A binder for this site on Immunity protein 10, from Flavobacteriales, faced a mixed chemical problem: it had to cover greasy helical side chains and an adjoining sheet while accommodating the charged residues, mostly acidic, scattered around them. The structures described here were predicted, and every outcome was inferred from them rather than measured.

Target sequence: MDFIAKEISISDEGFGITISICQKEDKYNPNIDLSFEEIVNSMGKYILLQKTYAEDEFETDYYYFESHDKDNCGELDDYEIVLSHSEFIIKAPNFKYKIGIDSDSILFDELKQALQYFTKDKGKLIVL

Starting nanobody: EVQLVESGGGLVQAGGSLRLSCVASGIGYRLHLVAWYRQPPGNERDWVATILGGRTYYADSVKGRFTVSRDNAKNTLYLQMNSLEPEDTATYYCWDYNLDIWGQGTLVTVSS

This is the structural model for those sequences.
Amino acid sequence: MDFIAKEISISDEGFGITISICQKEDKYNPNIDLSFEEIVNSMGKYILLQKTYAEDEFETDYYYFESHDKDNCGELDDYEIVLSHSEFIIKAPNFKYKIGIDSDSILFDELKQALQYFTKDKGKLIVL
Amino acid sequence: EVQLVESGGGLVQAGGSLRLSCVASGIGYRLHLVAWYRQPPGNERDWVATILGGRTYYADSVKGRFTVSRDNAKNTLYLQMNSLEPEDTATYYCWDYNLDIWGQGTLVTVSS
């Protein structure tokens, strides 16, 4: 277990979909009186998935992964995601993250739907 | 060599909008903990907005009017500025926390 997530967010900004899984809740107004060191500490461990939609027929969708470890970021090509009510696992050739989650049925369905969309044309999703 | 290049600045009337871009380049370089700063004429650089891992943070003076975001396909940081006021007049810089590097800046002038 790499970490236990306290916050999961899913957003669709028109240009793409972003899924963020974070160790710590964002409890406070985060921009007042926080140094950058405090911002990093308030975040803790995390992963981020982003699928950016192609702008025209000459582009393809872009699949992006990022974690709190800046060396584990970049384009996703070959990956598998395993989702259950208690765990989120992502496996790629060069990294693996196993994350504990505490999802209710509403959050689980939203996360599952976002991940189905994220893996529709690339990668693999296994729902347990 | 890592470079940050801001663009999108210009002259705009109060109440208007501008979208700033910061394009990052460099072999193997990816934006991570990045921020927007601004330097009003004759003043020090002030923090504006920060983004890390999808979370965003704003100075009180810009909350509700400015939005920071990242397009990771383009390795680009954005600042959407709405409801601009003359007090927003400044040179806007992007900054990478881990490398402690700055872009050259882009000038925003808001007329009354």

Numbering runs sequentially along each chain, with no antibody scheme. Mutated residues always belong to the binder, and their contact partners to the target.

In the starting model, binder residues from CDR1, CDR2, CDR3 and the framework surrounded the target's helical Phe36. CDR2 also covered target Ile39, Val40 and Met43, while a framework loop lay against the sheet. This design served as the running best until a mutant outranked it.

With leucine in place of Arg30 and isoleucine in place of Tyr58, the first mutant ranked level with the start. In CDR1, arginine had rested against target Tyr64, which leucine only grazed, and Ile58 in CDR2 merely brushed target Pro30. The arginine's packing appeared dispensable.

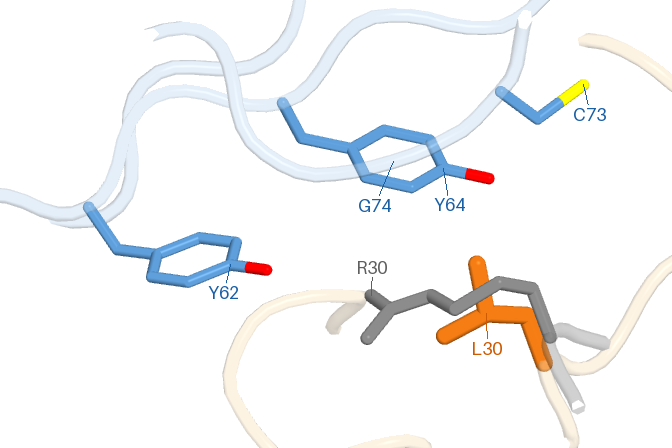
Leucine in place of Arg30 near target Tyr64 and Cys73, with the old side chain gray, the new one orange and target residues blue. In every panel, a dashed line is a polar contact in that particular model; the text counts only contacts that most of the models share.

Alanine in place of Leu31, isoleucine in place of Thr50, aspartate in place of Gly53 and phenylalanine in place of Arg55 were together computed to be unfavorable. Asp53 paired with target Lys70 but sat near Glu66, a like charge. Phe55 lacked arginine's salt bridge to Glu7, and as the pose shifted, binder positions 35 and 50 left Phe36. Repulsion or lost packing could each have contributed.

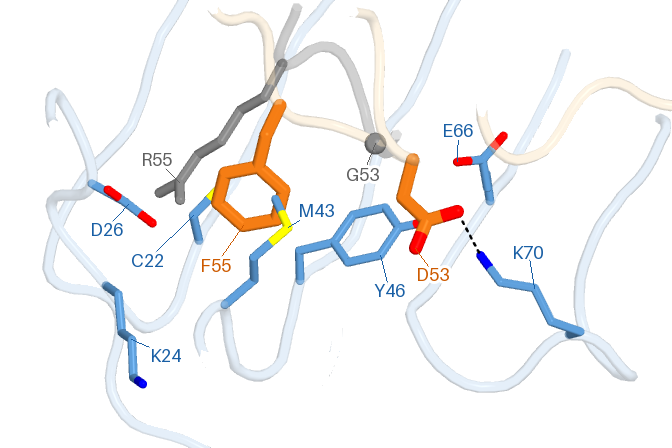
Phenylalanine in place of Arg55 and aspartate in place of Gly53, with target Cys22, Tyr46, Glu66 and Lys70.

Glutamine in place of both Leu33 and Asn98, arginine in place of Tyr57 and leucine in place of Ala59 left the ranking essentially unchanged. Arg57 kept tyrosine's contact with target Ile39 and added a salt bridge to Asp26, while position 33 traded Phe36 for Val40. The new charge pair brought no evident net gain.

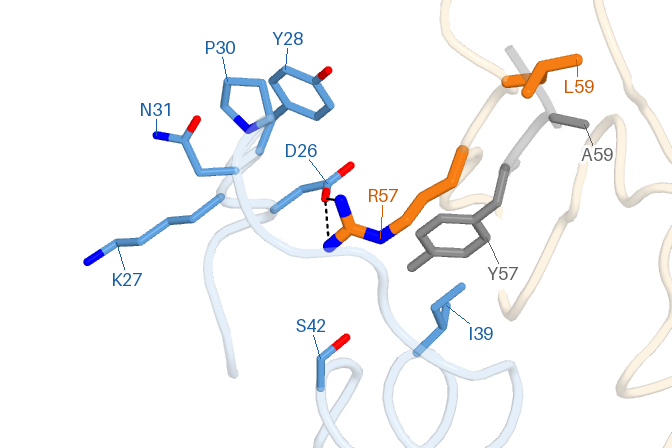
Arginine in place of Tyr57 and leucine in place of Ala59, with target Asp26, Tyr28 and Ile39.

A mutant with aspartate in place of Tyr58 and leucine in place of Ala59 also ranked alongside the start. Neither original side chain had held the target steadily, and Asp58 only skimmed target Tyr28, so little was probably at stake.

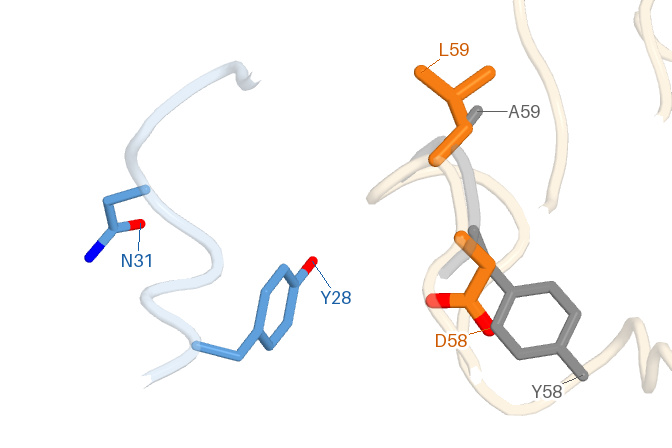
Aspartate in place of Tyr58 and leucine in place of Ala59, with target Tyr28 and Asn31.

Histidine in place of Leu31 with alanine in place of Gly53 was computed to be neutral. Ala53 preserved the backbone hydrogen bond to target Ser20 and laid its methyl against Tyr46, suggesting room for a small side chain. His31 scarcely reached the target.

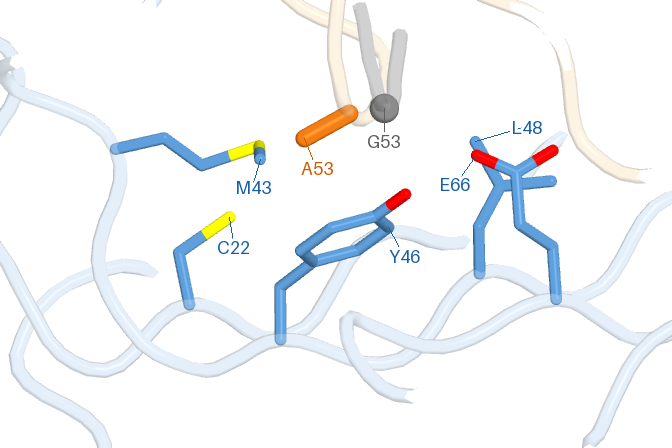
Alanine in place of Gly53, with target Met43, Tyr46 and Leu48.

Glutamate in place of Leu52, asparagine in place of Gly53, alanine in place of Thr56 and threonine in place of Tyr97 made no appreciable difference to the rank. Glu52 retained target Met43 but gave up Ile39 and Val40, and much of the packing around Phe36 fell away. Asn53 hydrogen-bonded to Tyr46, which may have compensated, although the contacts did not fully explain this tolerance.

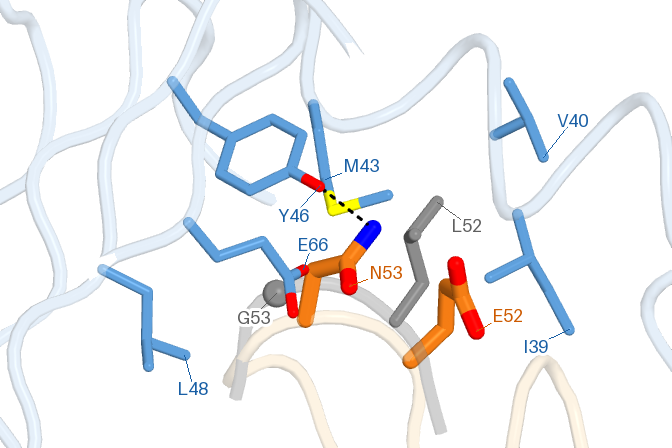
Asparagine in place of Gly53 and glutamate in place of Leu52, with target Ile39, Val40, Met43 and Tyr46.

Glycine in place of Arg30 plus phenylalanine in place of Gly54 ranked lower. Position 30 let go of target Tyr64. The new CDR2 ring packed against Ser20, Cys22, Met43 and Tyr46, but binder Gly53 lost its hydrogen bond and binder Arg55 left Cys22. The ring may have crowded its neighbors, or glycine may have loosened CDR1.

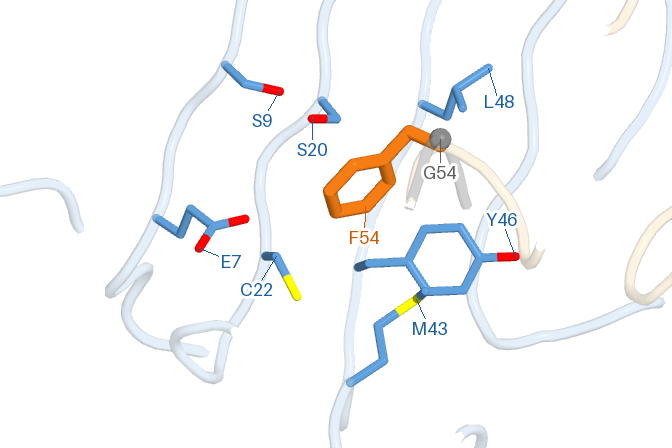
Phenylalanine in place of Gly54, with target Ser20, Cys22, Met43 and Tyr46.

The rank held steady with serine in place of Arg55, proline in place of Tyr58 and histidine in place of Tyr97. Serine was too short to reproduce arginine's bonds to target Glu7 and the Lys24 backbone, while His97 still lay against Phe36. Despite its many partners, Arg55 seemed replaceable here.

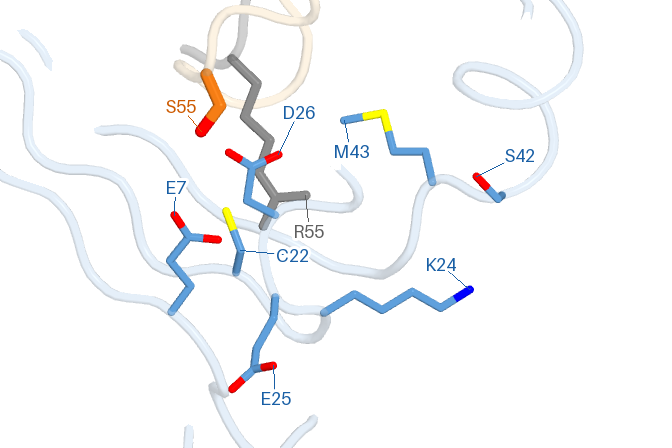
Serine in place of Arg55, with target Glu7, Cys22, Lys24 and Asp26.

Tyrosine in place of Arg30, glutamate in place of Leu52 and glutamine in place of both Arg55 and Tyr58 were computed to be neutral overall. Tyr30 maintained the packing on target Tyr64, and Gln55 hydrogen-bonded to Glu7 and the Lys24 backbone without needing a charge. Glu52 again held only Met43.

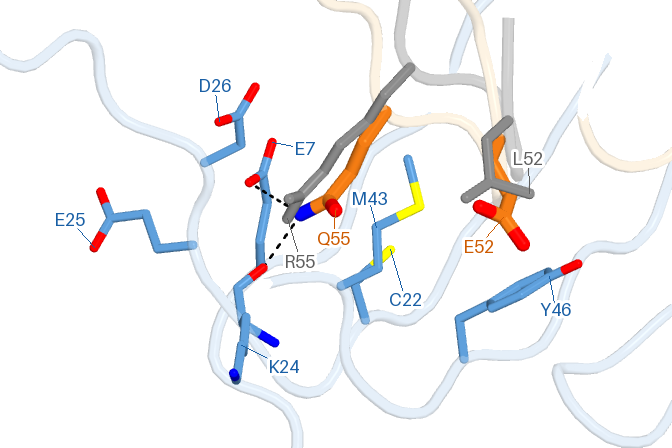
Glutamine in place of Arg55 and glutamate in place of Leu52, with target Glu7, Lys24 and Met43.

Lysine in place of Leu33, threonine in place of Arg55, tyrosine in place of Ala59 and arginine in place of Tyr97 ranked about even with the running best. Arg97 stayed on target Phe36 and formed a salt bridge with Glu37, and Lys33 moved from Phe36 to Val40 and the His68 backbone. Thr55 shed arginine's bonds and the framework lost some sheet contacts, so gains and losses perhaps canceled.

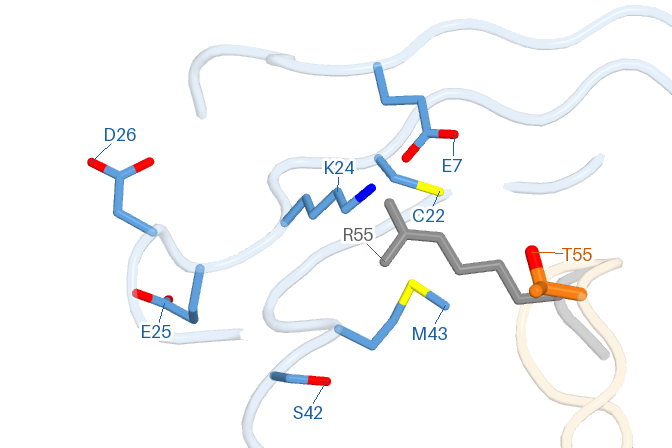
Threonine in place of Arg55, with target Glu7, Lys24, Asp26 and Met43.

Tyrosine in place of Gly53, valine in place of Tyr57 and glutamine in place of Asn98 ranked neither higher nor lower. Tyr53 exchanged the bond to target Ser20 for one to Lys70 and covered Val40, Met43 and Tyr46. Val57 lost Ile39, and in the shifted pose Gln98 reached Phe36 as binder Ala35 and Thr50 left it. The interface seemed merely rearranged.

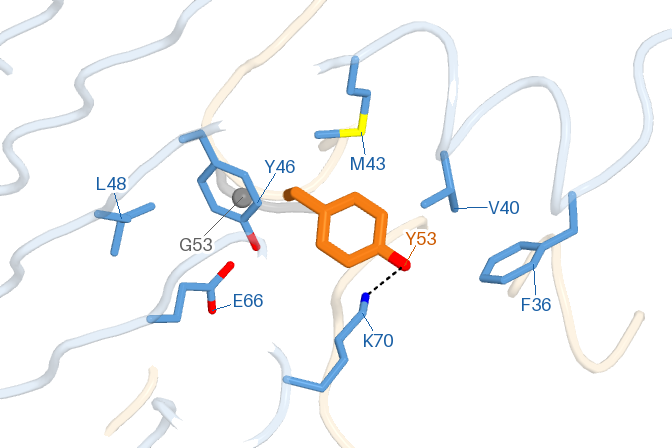
Tyrosine in place of Gly53, with target Val40, Met43, Tyr46 and Lys70.

Tyrosine in place of Leu52 and aspartate in place of Leu99 ranked higher, and this mutant became the running best. Tyr52 kept leucine's hold on target Ile39, Val40 and Met43 and extended to Tyr46. Position 99, in CDR3, had no steady partner before or after, making the broader ring on this greasy patch the likelier, though untested, cause.

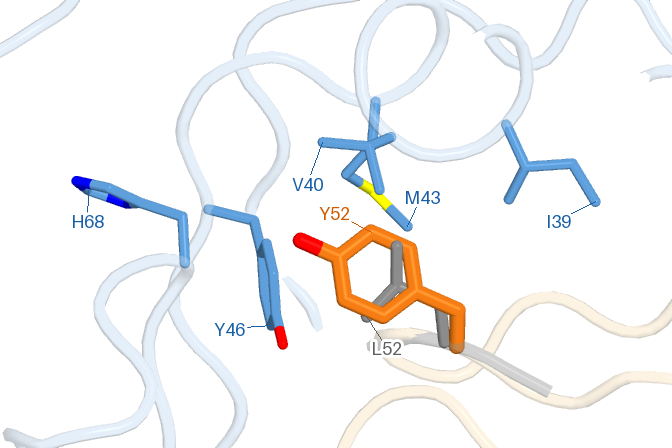
Tyrosine in place of Leu52, with target Ile39, Val40, Met43 and Tyr46.

On that background, glutamine in place of Arg30, proline in place of both Leu31 and Gly54, and isoleucine in place of Thr56 were computed to be favorable and were carried forward. Where glycine had hardly made contact, Pro54 nestled against target Cys22, Met43, Tyr46 and Leu48. Gln30 hydrogen-bonded to Tyr64, whereas arginine had bonded to Tyr62, and binder Arg55 gained a salt bridge to Asp26. Pro31 and Ile56 had no steady partners. Compact packing and stiffer loops plausibly outweighed the losses, which included binder Tyr52's contact with Tyr46.

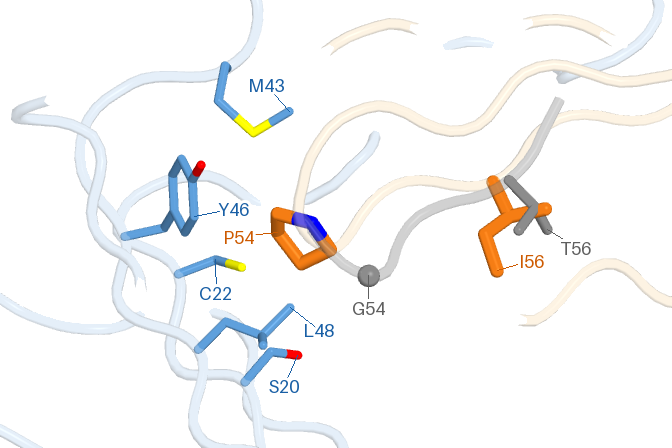
Proline in place of Gly54 and isoleucine in place of Thr56, with target Cys22, Met43, Tyr46 and Leu48.

Phenylalanine in place of both Tyr29 and His32, with tyrosine in place of Asn98, ranked higher and gave a new running best. His32 had leaned on target Lys70, whereas Phe32 also covered Glu66 and Cys73, presumably meeting their nonpolar portions. Phe29 made no steady contact and Tyr98 only brushed Val40. Binder Arg55 lost Glu7 but bonded to the Ser42 backbone.

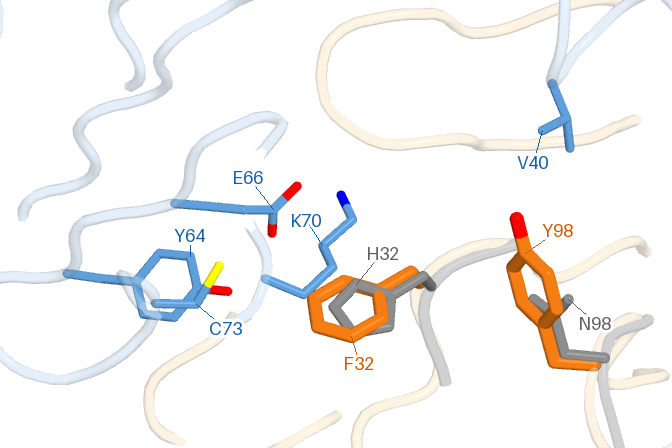
Phenylalanine in place of His32 and tyrosine in place of Asn98, with target Val40, Glu66, Lys70 and Cys73.

Leucine in place of Gly53, arginine in place of Pro54, serine in place of Arg55 and tryptophan in place of Tyr98 ranked far lower. The complex could not be modelled reliably, so no new contacts could be read. Replacing the snug proline with a long cation, while removing Arg55's bonds, may have disrupted CDR2, but no single mutation could be blamed.

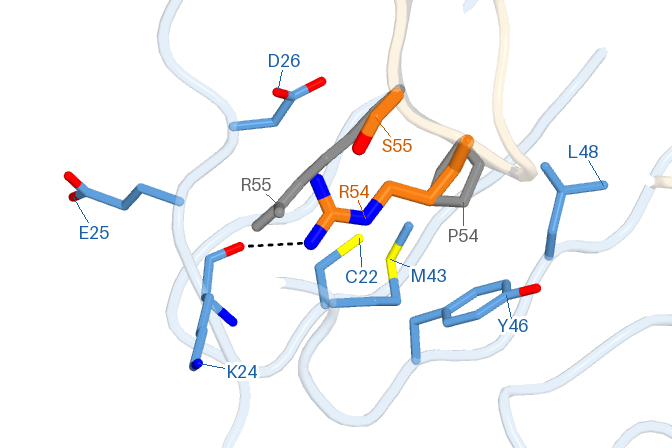
Arginine in place of Pro54 and serine in place of Arg55, with target Cys22, Asp26, Met43 and Tyr46.

Histidine in place of Phe32 with phenylalanine in place of Tyr52 was computed to be unfavorable. Both rings kept their packing partners, and His32 even added a hydrogen bond to the target's Ser67 backbone, though binder Gln30 lost its bond to Tyr64. The contacts explained little; a more polar ring at 32 or the missing hydroxyl at 52 might have mattered.

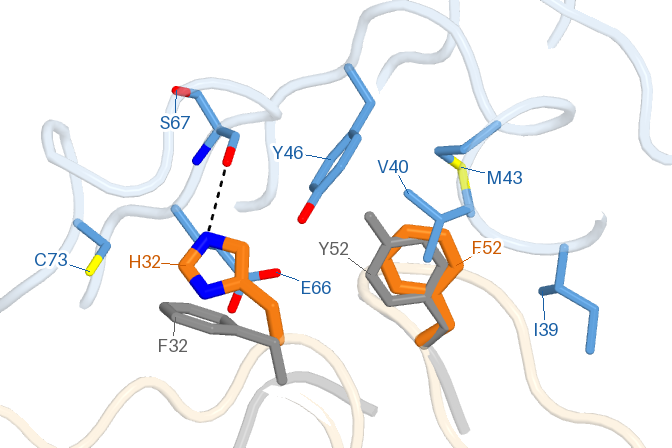
Histidine in place of Phe32 and phenylalanine in place of Tyr52, with target Ile39, Val40, Met43, Glu66 and Cys73.

The best design overall was therefore the mutant that introduced Phe29, Phe32 and Tyr98, retaining Gln30, Pro31, Tyr52, Pro54, Ile56 and Asp99. It ranked far higher than the start, with a confidently predicted interface.

Its sequence: EVQLVESGGGLVQAGGSLRLSCVASGIGFQPFLVAWYRQPPGNERDWVATIYGPRIYYADSVKGRFTVSRDNAKNTLYLQMNSLEPEDTATYYCWDYYDDIWGQGTLVTVSS

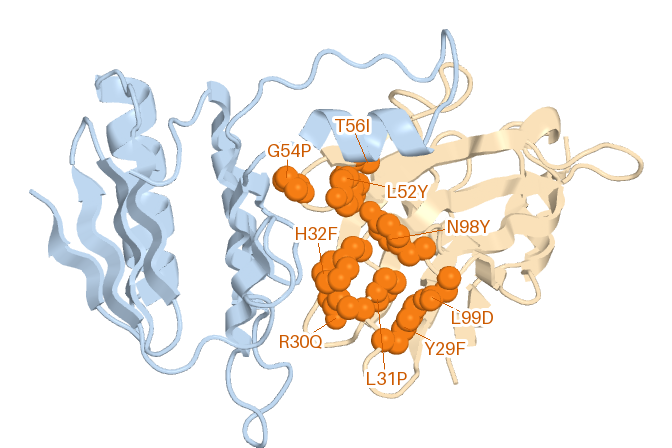
The final complex, with the target pale blue, the binder pale orange and side chains that differ from the start as orange spheres.

The predictions favored a binder that surrounded target Phe36 with largely nonpolar side chains at positions 33, 35, 37, 50, 95 and 97, although some substitution there was tolerated. Its framework, around positions 69 to 74, lay along target Phe15, Gln50, Thr52 and Tyr64, a contact the mutations never tested directly. The higher-ranking designs added tyrosine at 52 over target Ile39, Val40 and Met43, compact proline at 54 against Cys22 and Tyr46, and phenylalanine at 32 beside Lys70 and Cys73, with Gln30 and Arg55 supplying polar contacts. Each addition arrived with other mutations, so individual credit remained an inference. With the same caveat, the predictions argued against bulky side chains at 54, an acid at 53 near target Glu66, and counting on an extra salt bridge to improve a design.